# Side-chain edits in a nanobody against A-type ATP synthase subunit D

The target was A-type ATP synthase subunit D: MMALDIKPTRSELINLKRRIKQTENGYNLLKMKRDGLFHEFRTLLSDMIAAREELVGTYREAVQSIGLASAIEGGLAVKSAAIAIARHPDVEVTRRNIMGVVVPSVVGTNLTTSIDERGTGLIGGSAYIDEASDSYSTLVEKIVKAAEMEATLKRLLVEIEATKRRVNALEYVVIPQMEEARNFIQLRLEEMEREETFRLKRFKNK

The starting nanobody, numbered sequentially along its chain: QVQLVESGGGLVQVGGSLRLSCVVSGSISSSSAMGWYRQAPGKRREMVADIYSSGFALYAGSVKGRFTISRDNAKKTSYLQMNNVKPEDTGVYYCRLYDGRSYWGQGTQVTVSS

Modelled complex:
């Protein structure tokens, strides 16, 4: 667009140089954004790996707790307690911003129940069933957080890739094209100035 | 050797605020999780909050909106800011570090009085 139908004037050259500088400034800001997003991504990836490792351990503990409760109280008692639970887990999804990237913030509700809300008091309490219930509630809370981390990683990766494409386009296409246009206009103006100087020199010598 | 030292527990009035601190000594990885658990009299230990090195935080439903966990990675310290405390928040609060395995502090007593 810019290289088409542009008359080579000093004003146009000045305007183009200014636009090149502005574009270079935007390019540098995008590079900083890319590097910042990548740093956030790497940090969160490390945390997500740690969260998933912990989740495996938490799962094992929950299964052992359920197994112990079943061995001591009987499987029917454990199933009866599970049926008596009065509340079901819910998930609320909200939004938050990381370096201009809108990511999900997932908040679990009713994931951890109090003793009052379990319903096990009506059947008669068991320390083993209560321990299993608490372990499972903790497990569910951690699953929800790991899902939030994973979703955030996916959104950051998409934005990192988009930002890389913008940086590459500016670096290898847009800025070189603007510089080529600048060089063309500058050459044309130098040619016009040489013609004028040559004509003036001829008049001076006659 | 990893050691965890809690501080900041004590007596607080209903609706009041209290801030717990936990300092970790020893070597911890950059992917560690720090957190707080509590145990009320006659109840089992339960998760209150966890926080990862990236600042991602997880809260039990009973404390969401009232408690805030934060961490200072340079000082190897986690903080639990307890606001608008309720009688059911009474208990012993344990600092936790997960770094391949769980490490626990000795606990600090929090008592909410009316």
């Amino acid at each position: 667009m810019m290289a088409l139908d542009i008359k080579p004037t000093r004003s146009e050259l000045i305007n183009l140089k200014r636009r090149i500088k502005q574009t270079e400034n935007g390019y540098n800001l995008l590079k900083m954004k890319r590097d910042g997003l990548f740093h956030e991504f790497r940090t969160l990836l490390s945390d997500m790996i740690a969260a998933r490792e912990e989740l495996v351990g938490t799962y094992r503990e929950a299964v052992q707790s359920i197994g112990l409760a079943s061995a001591i109280e009987g499987g029917l008692a454990v199933k009866s307690a599970a049926i008596a639970i009065a509340r079901h887990p819910d998930v609320e999804v909200t939004r938050r911003n990381i370096m201009g990237v809108v990511v999900p913030s997932v908040v679990g509700t009713n994931l951890t129940t109090s003793i009052d809300e379990r319903g096990t008091g009506l059947i008669g309490g068991s320390a083993y069933i209560d321990e299993a219930s608490d372990s499972y509630s903790t497990l569910v809370e951690k699953i929800v957080k790991a899902a939030e981390m994973e979703a955030t990683l996916k959104r950051l990766l998409v934005e990192i890739e988009a930002t890389k494409r913008r940086v590459n386009a500016l670096e290898y296409v847009v800025i070189p094209q603007m510089e080529e246009a600048r060089n063309f206009i500058q050459l044309r103006l130098e040619e016009m100035e040489r013609e004028e100087t040559f004509r003036l020199k001829r008049f001076k010598n006659k | 050797q990893v050691q965890l030292v809690e501080s900041g527990g004590g007596l607080v009035q209903v609706g009041g605020s209290l801030r717990l601190s936990c300092v970790v000594s020893g070597s911890i990885s950059s992917s560690s999780a720090m957190g707080w658990y509590r145990q009320a009299p006659g109840k089992r230990r339960e998760m209150v909050a966890d926080i990862y090195s990236s600042g991602f935080a997880l809260y039990a439903g009973s404390v969401k909106g009232r408690f805030t966990i934060s961490r200072d990675n340079a000082k190897k310290t986690s903080y639990l800011q307890m606001n608008n405390v309720k009688p059911e928040d009474t208990g012993v609060y344990y600092c936790r570090l997960y770094d391949g395995r769980s490490y626990w502090g000795q606990g600090t007593q929090v008592t909410v009085s009316s």

All structures and effects reported here rest on computational prediction, not measurement.

Trial 1. The edits were S31->L/Y52->I/L58->F. In CDR1, S31 had touched target S46. In CDR2, Y52 had packed against target D47, A51 and M149, and L58 against target E141, K142 and K145. The substitutions were predicted to reduce affinity sharply, and the starting design remained the incumbent. No reliable pose emerged, and this trial alone could not apportion the loss.

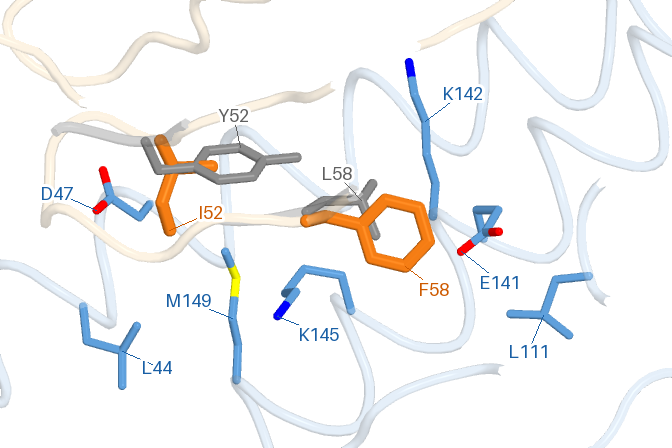
Y52->I/L58->F laid onto the earlier pose near target D47, K142, K145 and M149, with old side chains gray, new ones orange and target residues blue. Here and below, any dashes link polar atoms that lie close in one sampled model; the text goes by what most predictions agree on, which may be fewer bonds.

Trial 2. A33->L enlarged a CDR1 residue that had only grazed target E54. The variant was expected to bind more avidly and became the incumbent. L33 packed against E54, while binder Y98 lost its packing there. The longer side chain probably filled space that alanine had left empty.

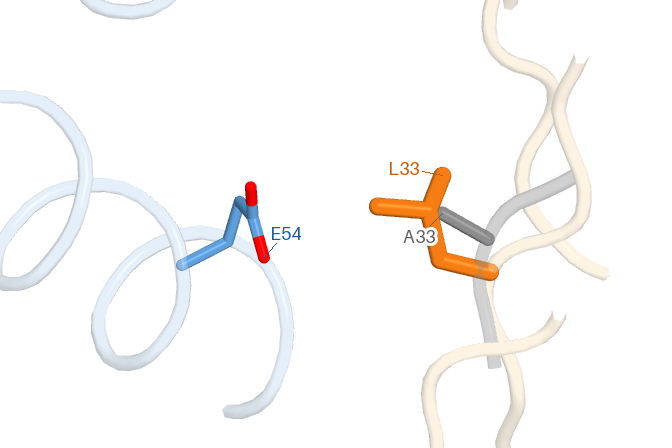
A33->L beside target E54.

Trial 3. Y52->I alone replaced the ring resting on target D47, A51 and M149. Against the incumbent, the variant lost heavily on predicted affinity. It could not be placed with confidence. A short, branched side chain presumably could not cover the same surface, which may also have explained trial 1.

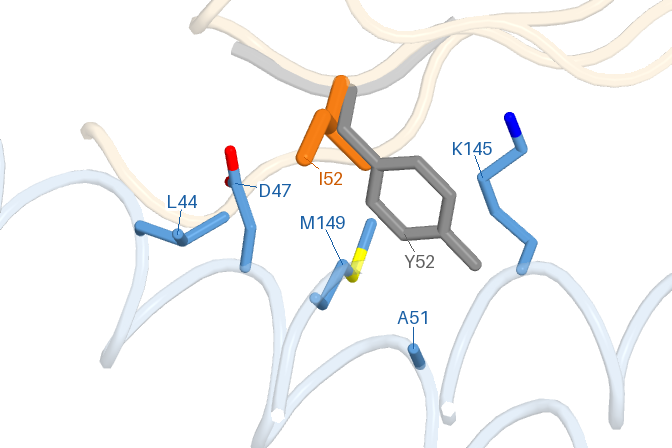
Y52->I laid onto the earlier pose near target D47, A51 and M149.

Trial 4. The edits were S53->D/Y98->R. S53, in CDR2, had made two hydrogen bonds to target D47, one involving backbone. Y98, in CDR3, had brushed target A50, E53 and E54. The modelled interaction suffered badly, and neither edit was kept. There was no dependable pose to inspect, but a carboxylate beside target D47 would plausibly have been repelled.

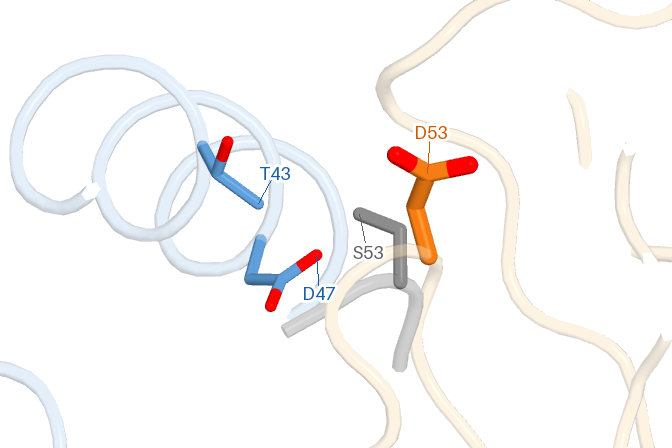
S53->D near target T43 and D47.

Trial 5. L33->G/F56->I altered the leucine on target E54 and a CDR2 ring that contacted target L44, R96, K145, E148, M149 and T152. The predicted binding verdict was strongly unfavorable, and the incumbent stood. The model settled on no convincing complex. Both edits removed packing surface, so either could have been responsible.

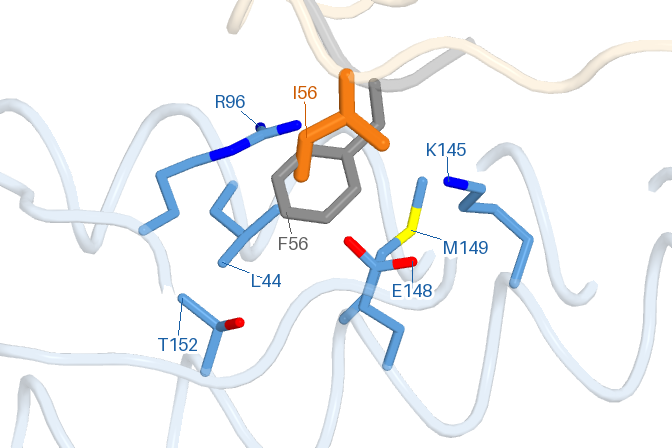
F56->I among target L44, R96, K145, E148, M149 and T152.

Trial 6. L58->H replaced the leucine lying against target K142 and K145. The computed effect on binding was a large reduction, and leucine was retained. The binding mode became uncertain. Lysine offers a greasy stem below its charged tip, and leucine probably suited those stems better than a polar ring did.

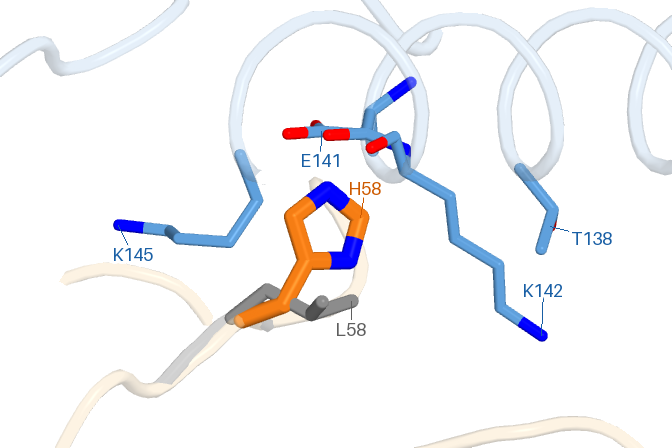
L58->H laid onto the earlier pose near target E141, K142 and K145.

Trial 7. D50->Y changed a CDR2 aspartate that had formed a salt bridge with target K142 in the starting design but now scarcely reached it. The substitution was predicted to weaken binding greatly and was dropped. No trustworthy pose was found, and the faint original contact did not explain so large a loss. Tyrosine may simply have been too bulky.

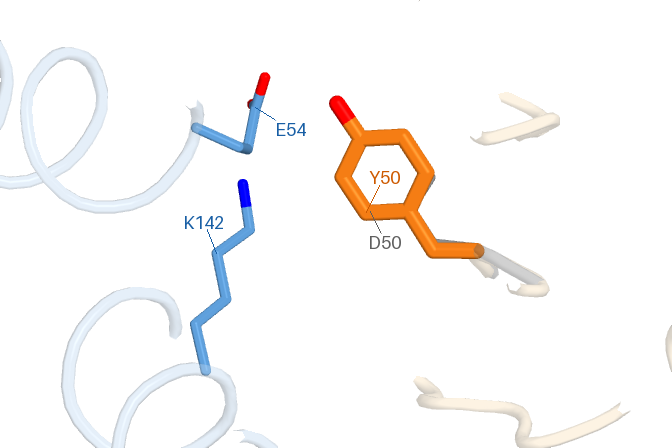
D50->Y laid onto the earlier pose near target E54 and K142.

Trial 8. S53->R/Y98->R replaced the serine bonded to target D47 and the tyrosine skimming target A50, E53 and E54. The variant was predicted to bind more avidly and became the incumbent. R53 kept only the backbone hydrogen bond to D47, R98 formed salt bridges with target E53 and E54, and binder Y52 gained packing on target A50. This variant differed from that of trial 4 only at position 53, so arginine was clearly preferred to aspartate there, probably because of the negative charge on D47. The gain over the previous incumbent could not be assigned to either edit alone.

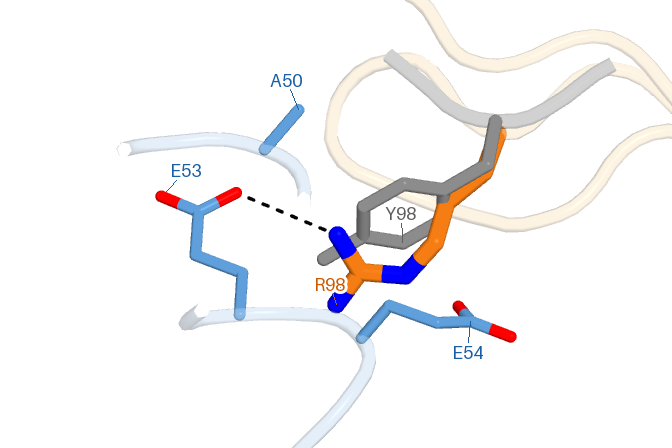
Y98->R near target A50, E53 and E54.

Trial 9. The edits were L58->F/R98->Y. L58 had packed on target E141, K142 and K145, and R98 had paired with target E53 and E54. The variant lost to the incumbent by a wide margin in predicted affinity. It yielded no credible pose. The salt bridges were forfeited, but earlier incumbents had accommodated Y98, whereas every ring tried at position 58 had accompanied a loss. Phenylalanine was therefore the likelier cause, though it was not isolated.

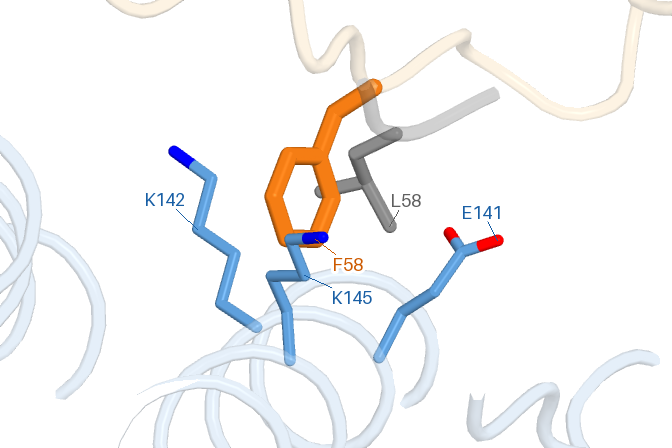
L58->F near target E141, K142 and K145.

Trial 10. The edits were S31->I/S54->A/R98->G. S31 had touched target S46, S54 in CDR2 had made two hydrogen bonds to target D47, and R98 had held its two salt bridges. The modelled interaction benefited, and all three edits were carried forward. I31 made no persistent contact, and G98 barely reached the target glutamates. A54 kept the backbone hydrogen bond and packed on target L44, while binder R96 no longer lay close to the like-charged target K142. Nonpolar packing and reduced repulsion may have helped, but no edit could be credited individually. The salt bridges at position 98 were evidently dispensable in this combination.

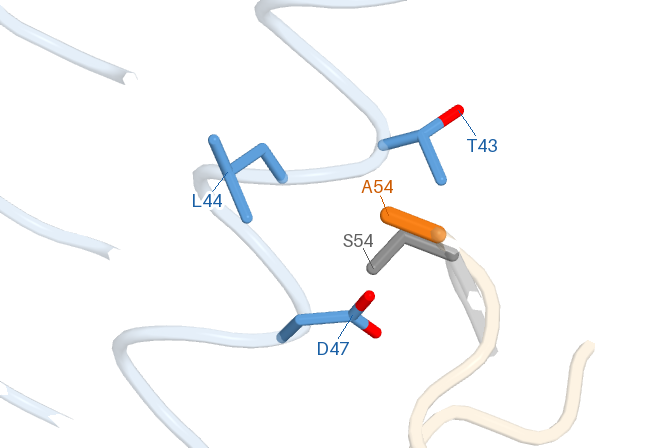
S54->A near target T43, L44 and D47.

Trial 11. Y52->H/R53->H/F56->Y changed three CDR2 residues. Y52 had covered target D47, A50, A51 and M149, R53 had touched target T43 and bonded to D47, and F56 had occupied the site around target L44 and M149. The computed verdict on binding was decidedly unfavorable, leaving the incumbent in place. The complex could not be modelled confidently. More polar rings at 52 and 56 may have suited their partly hydrophobic surroundings poorly, although the edit at 53 could also have contributed.

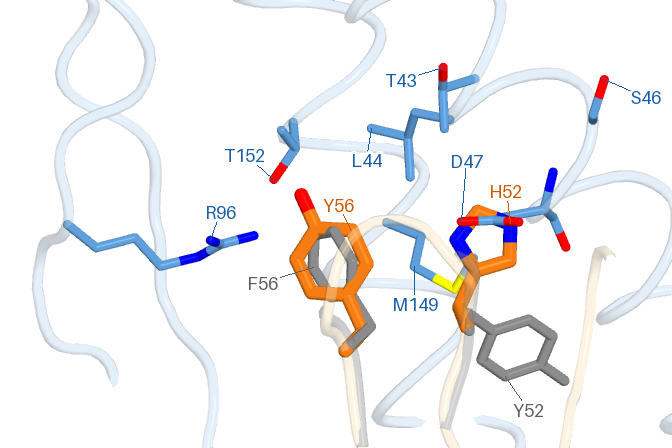
Y52->H/F56->Y laid onto the earlier pose near target L44, D47, R96, M149 and T152.

Trial 12. L33->I exchanged the leucine on target E54 for its isomer. The predicted effect on binding was neutral, and the incumbent kept leucine. I33 packed on target A50 as well as E54. The added contact brought no evident gain, suggesting that aliphatic bulk mattered more here than exact branching.

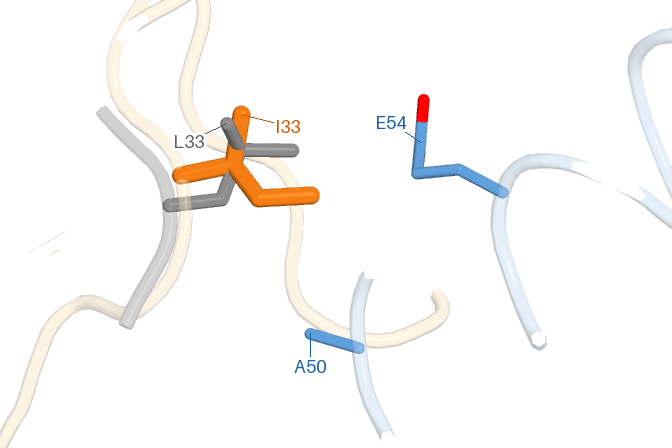
L33->I beside target A50 and E54.

Trial 13. The edits were A54->P/F56->Y. A54 had packed on target L44 and made a backbone hydrogen bond to target D47, while F56 had lain among target L44, M149 and their neighbors. The substitutions were predicted to lower affinity severely and were discarded. No well-defined pose resulted. Proline lacks an amide hydrogen and restricts the backbone, so it may have broken the bond to D47. The tyrosine hydroxyl, shared with trial 11, was also a possible cause.

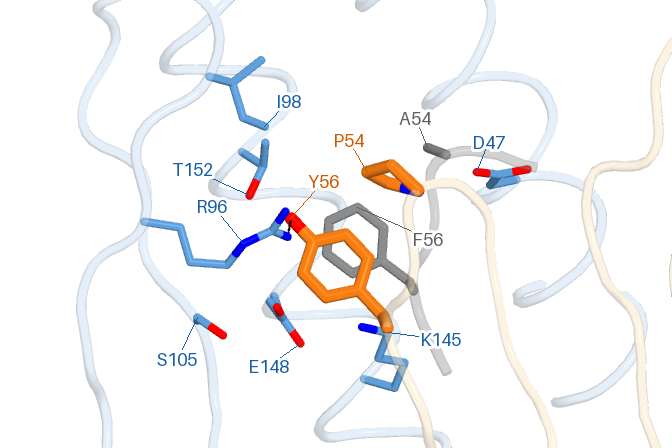
A54->P/F56->Y near target D47, R96, K145, E148 and T152.

Trial 14. The edits were Y52->F/A54->G/G98->R. Y52 had spanned target D47, A50, A51 and M149, A54 had contacted target L44 and D47, and G98 had hardly touched the target. The variant was expected to bind far less avidly than the incumbent and was set aside. The pose shifted: F52 lost M149, G54 lost L44, binder R53 lost target T43 and D47, and binder F56 lost target R96. R98 formed a salt bridge with target E54, and framework residues Y37, M47 and K64 gained contacts, without making up the deficit. Since R98 had been tolerated in trial 8, the trimming of CDR2 was the more plausible cause.

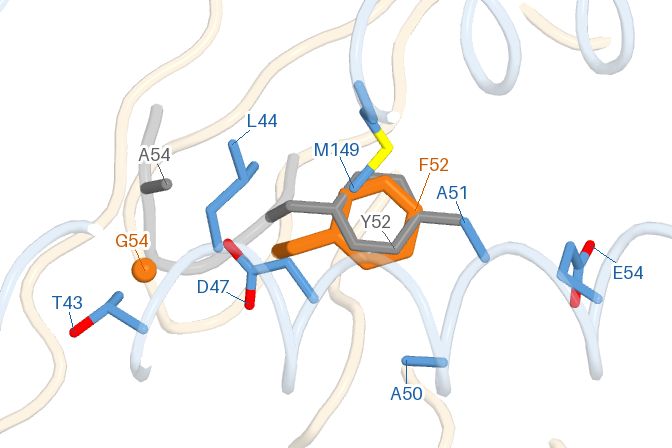
Y52->F/A54->G near target L44, D47, A50, A51 and M149.

Trial 15. Y52->R replaced the ring on target D47, A50, A51 and M149 with a flexible cation. Against the incumbent, the variant lost substantially on predicted affinity and was not kept. Its placement on the target was unresolved. Despite the nearby aspartate, this site appeared to need the shape and packing of tyrosine more than a complementary charge.

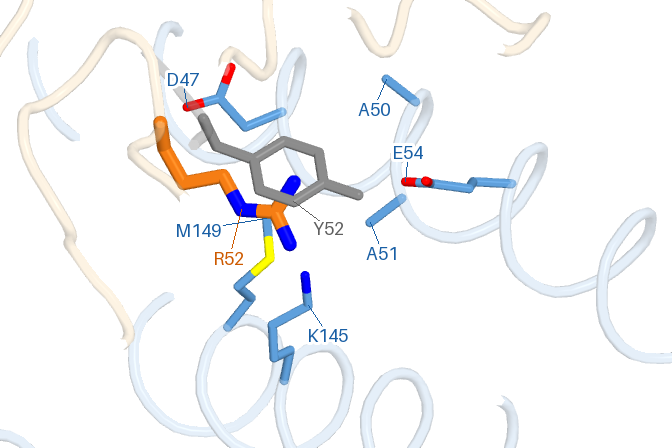
Y52->R laid onto the earlier pose near target D47, A50, A51 and M149.

The best design was that of trial 10, carrying S31->I/A33->L/S53->R/S54->A/Y98->G. It was predicted to bind far better than the starting nanobody, although its modelled interface was only moderately confident.

Its sequence was: QVQLVESGGGLVQVGGSLRLSCVVSGSISSISLMGWYRQAPGKRREMVADIYRAGFALYAGSVKGRFTISRDNAKKTSYLQMNNVKPEDTGVYYCRLGDGRSYWGQGTQVTVSS

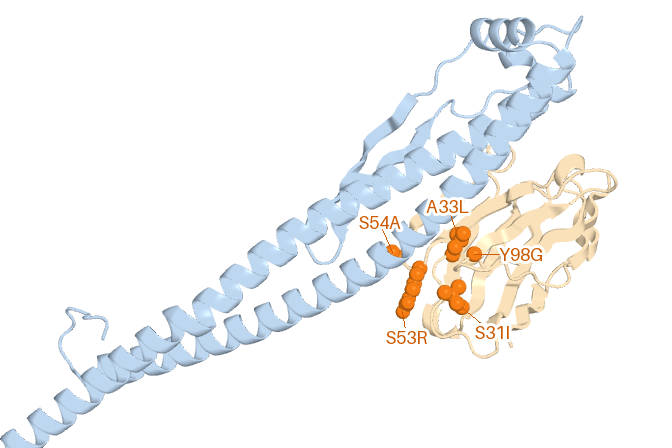
The final complex, with the target pale blue, the binder pale orange and side chains differing from the start shown as orange spheres.

The predictions favored an interface carried by CDR2 against the target's helices: tyrosine at binder position 52 over target A50, A51 and M149, phenylalanine at 56 against target L44 and M149, and leucine at 58 along target K142 and K145. Beside target D47, they favored arginine over aspartate at binder position 53, and a small residue such as alanine at 54 that preserved the backbone hydrogen bond. Target E54 was well served by leucine or isoleucine at binder position 33 and retained a salt bridge with binder R96, while positions 31 and 98 needed no firm contact. The clearest edits to avoid were isoleucine or arginine at 52, histidine at 58, tyrosine at 50 and aspartate at 53. Other replacements for Y52, phenylalanine at 58, changes to F56, glycine at 33, and proline or glycine at 54 were disfavored with less certainty, having been tried only in combination.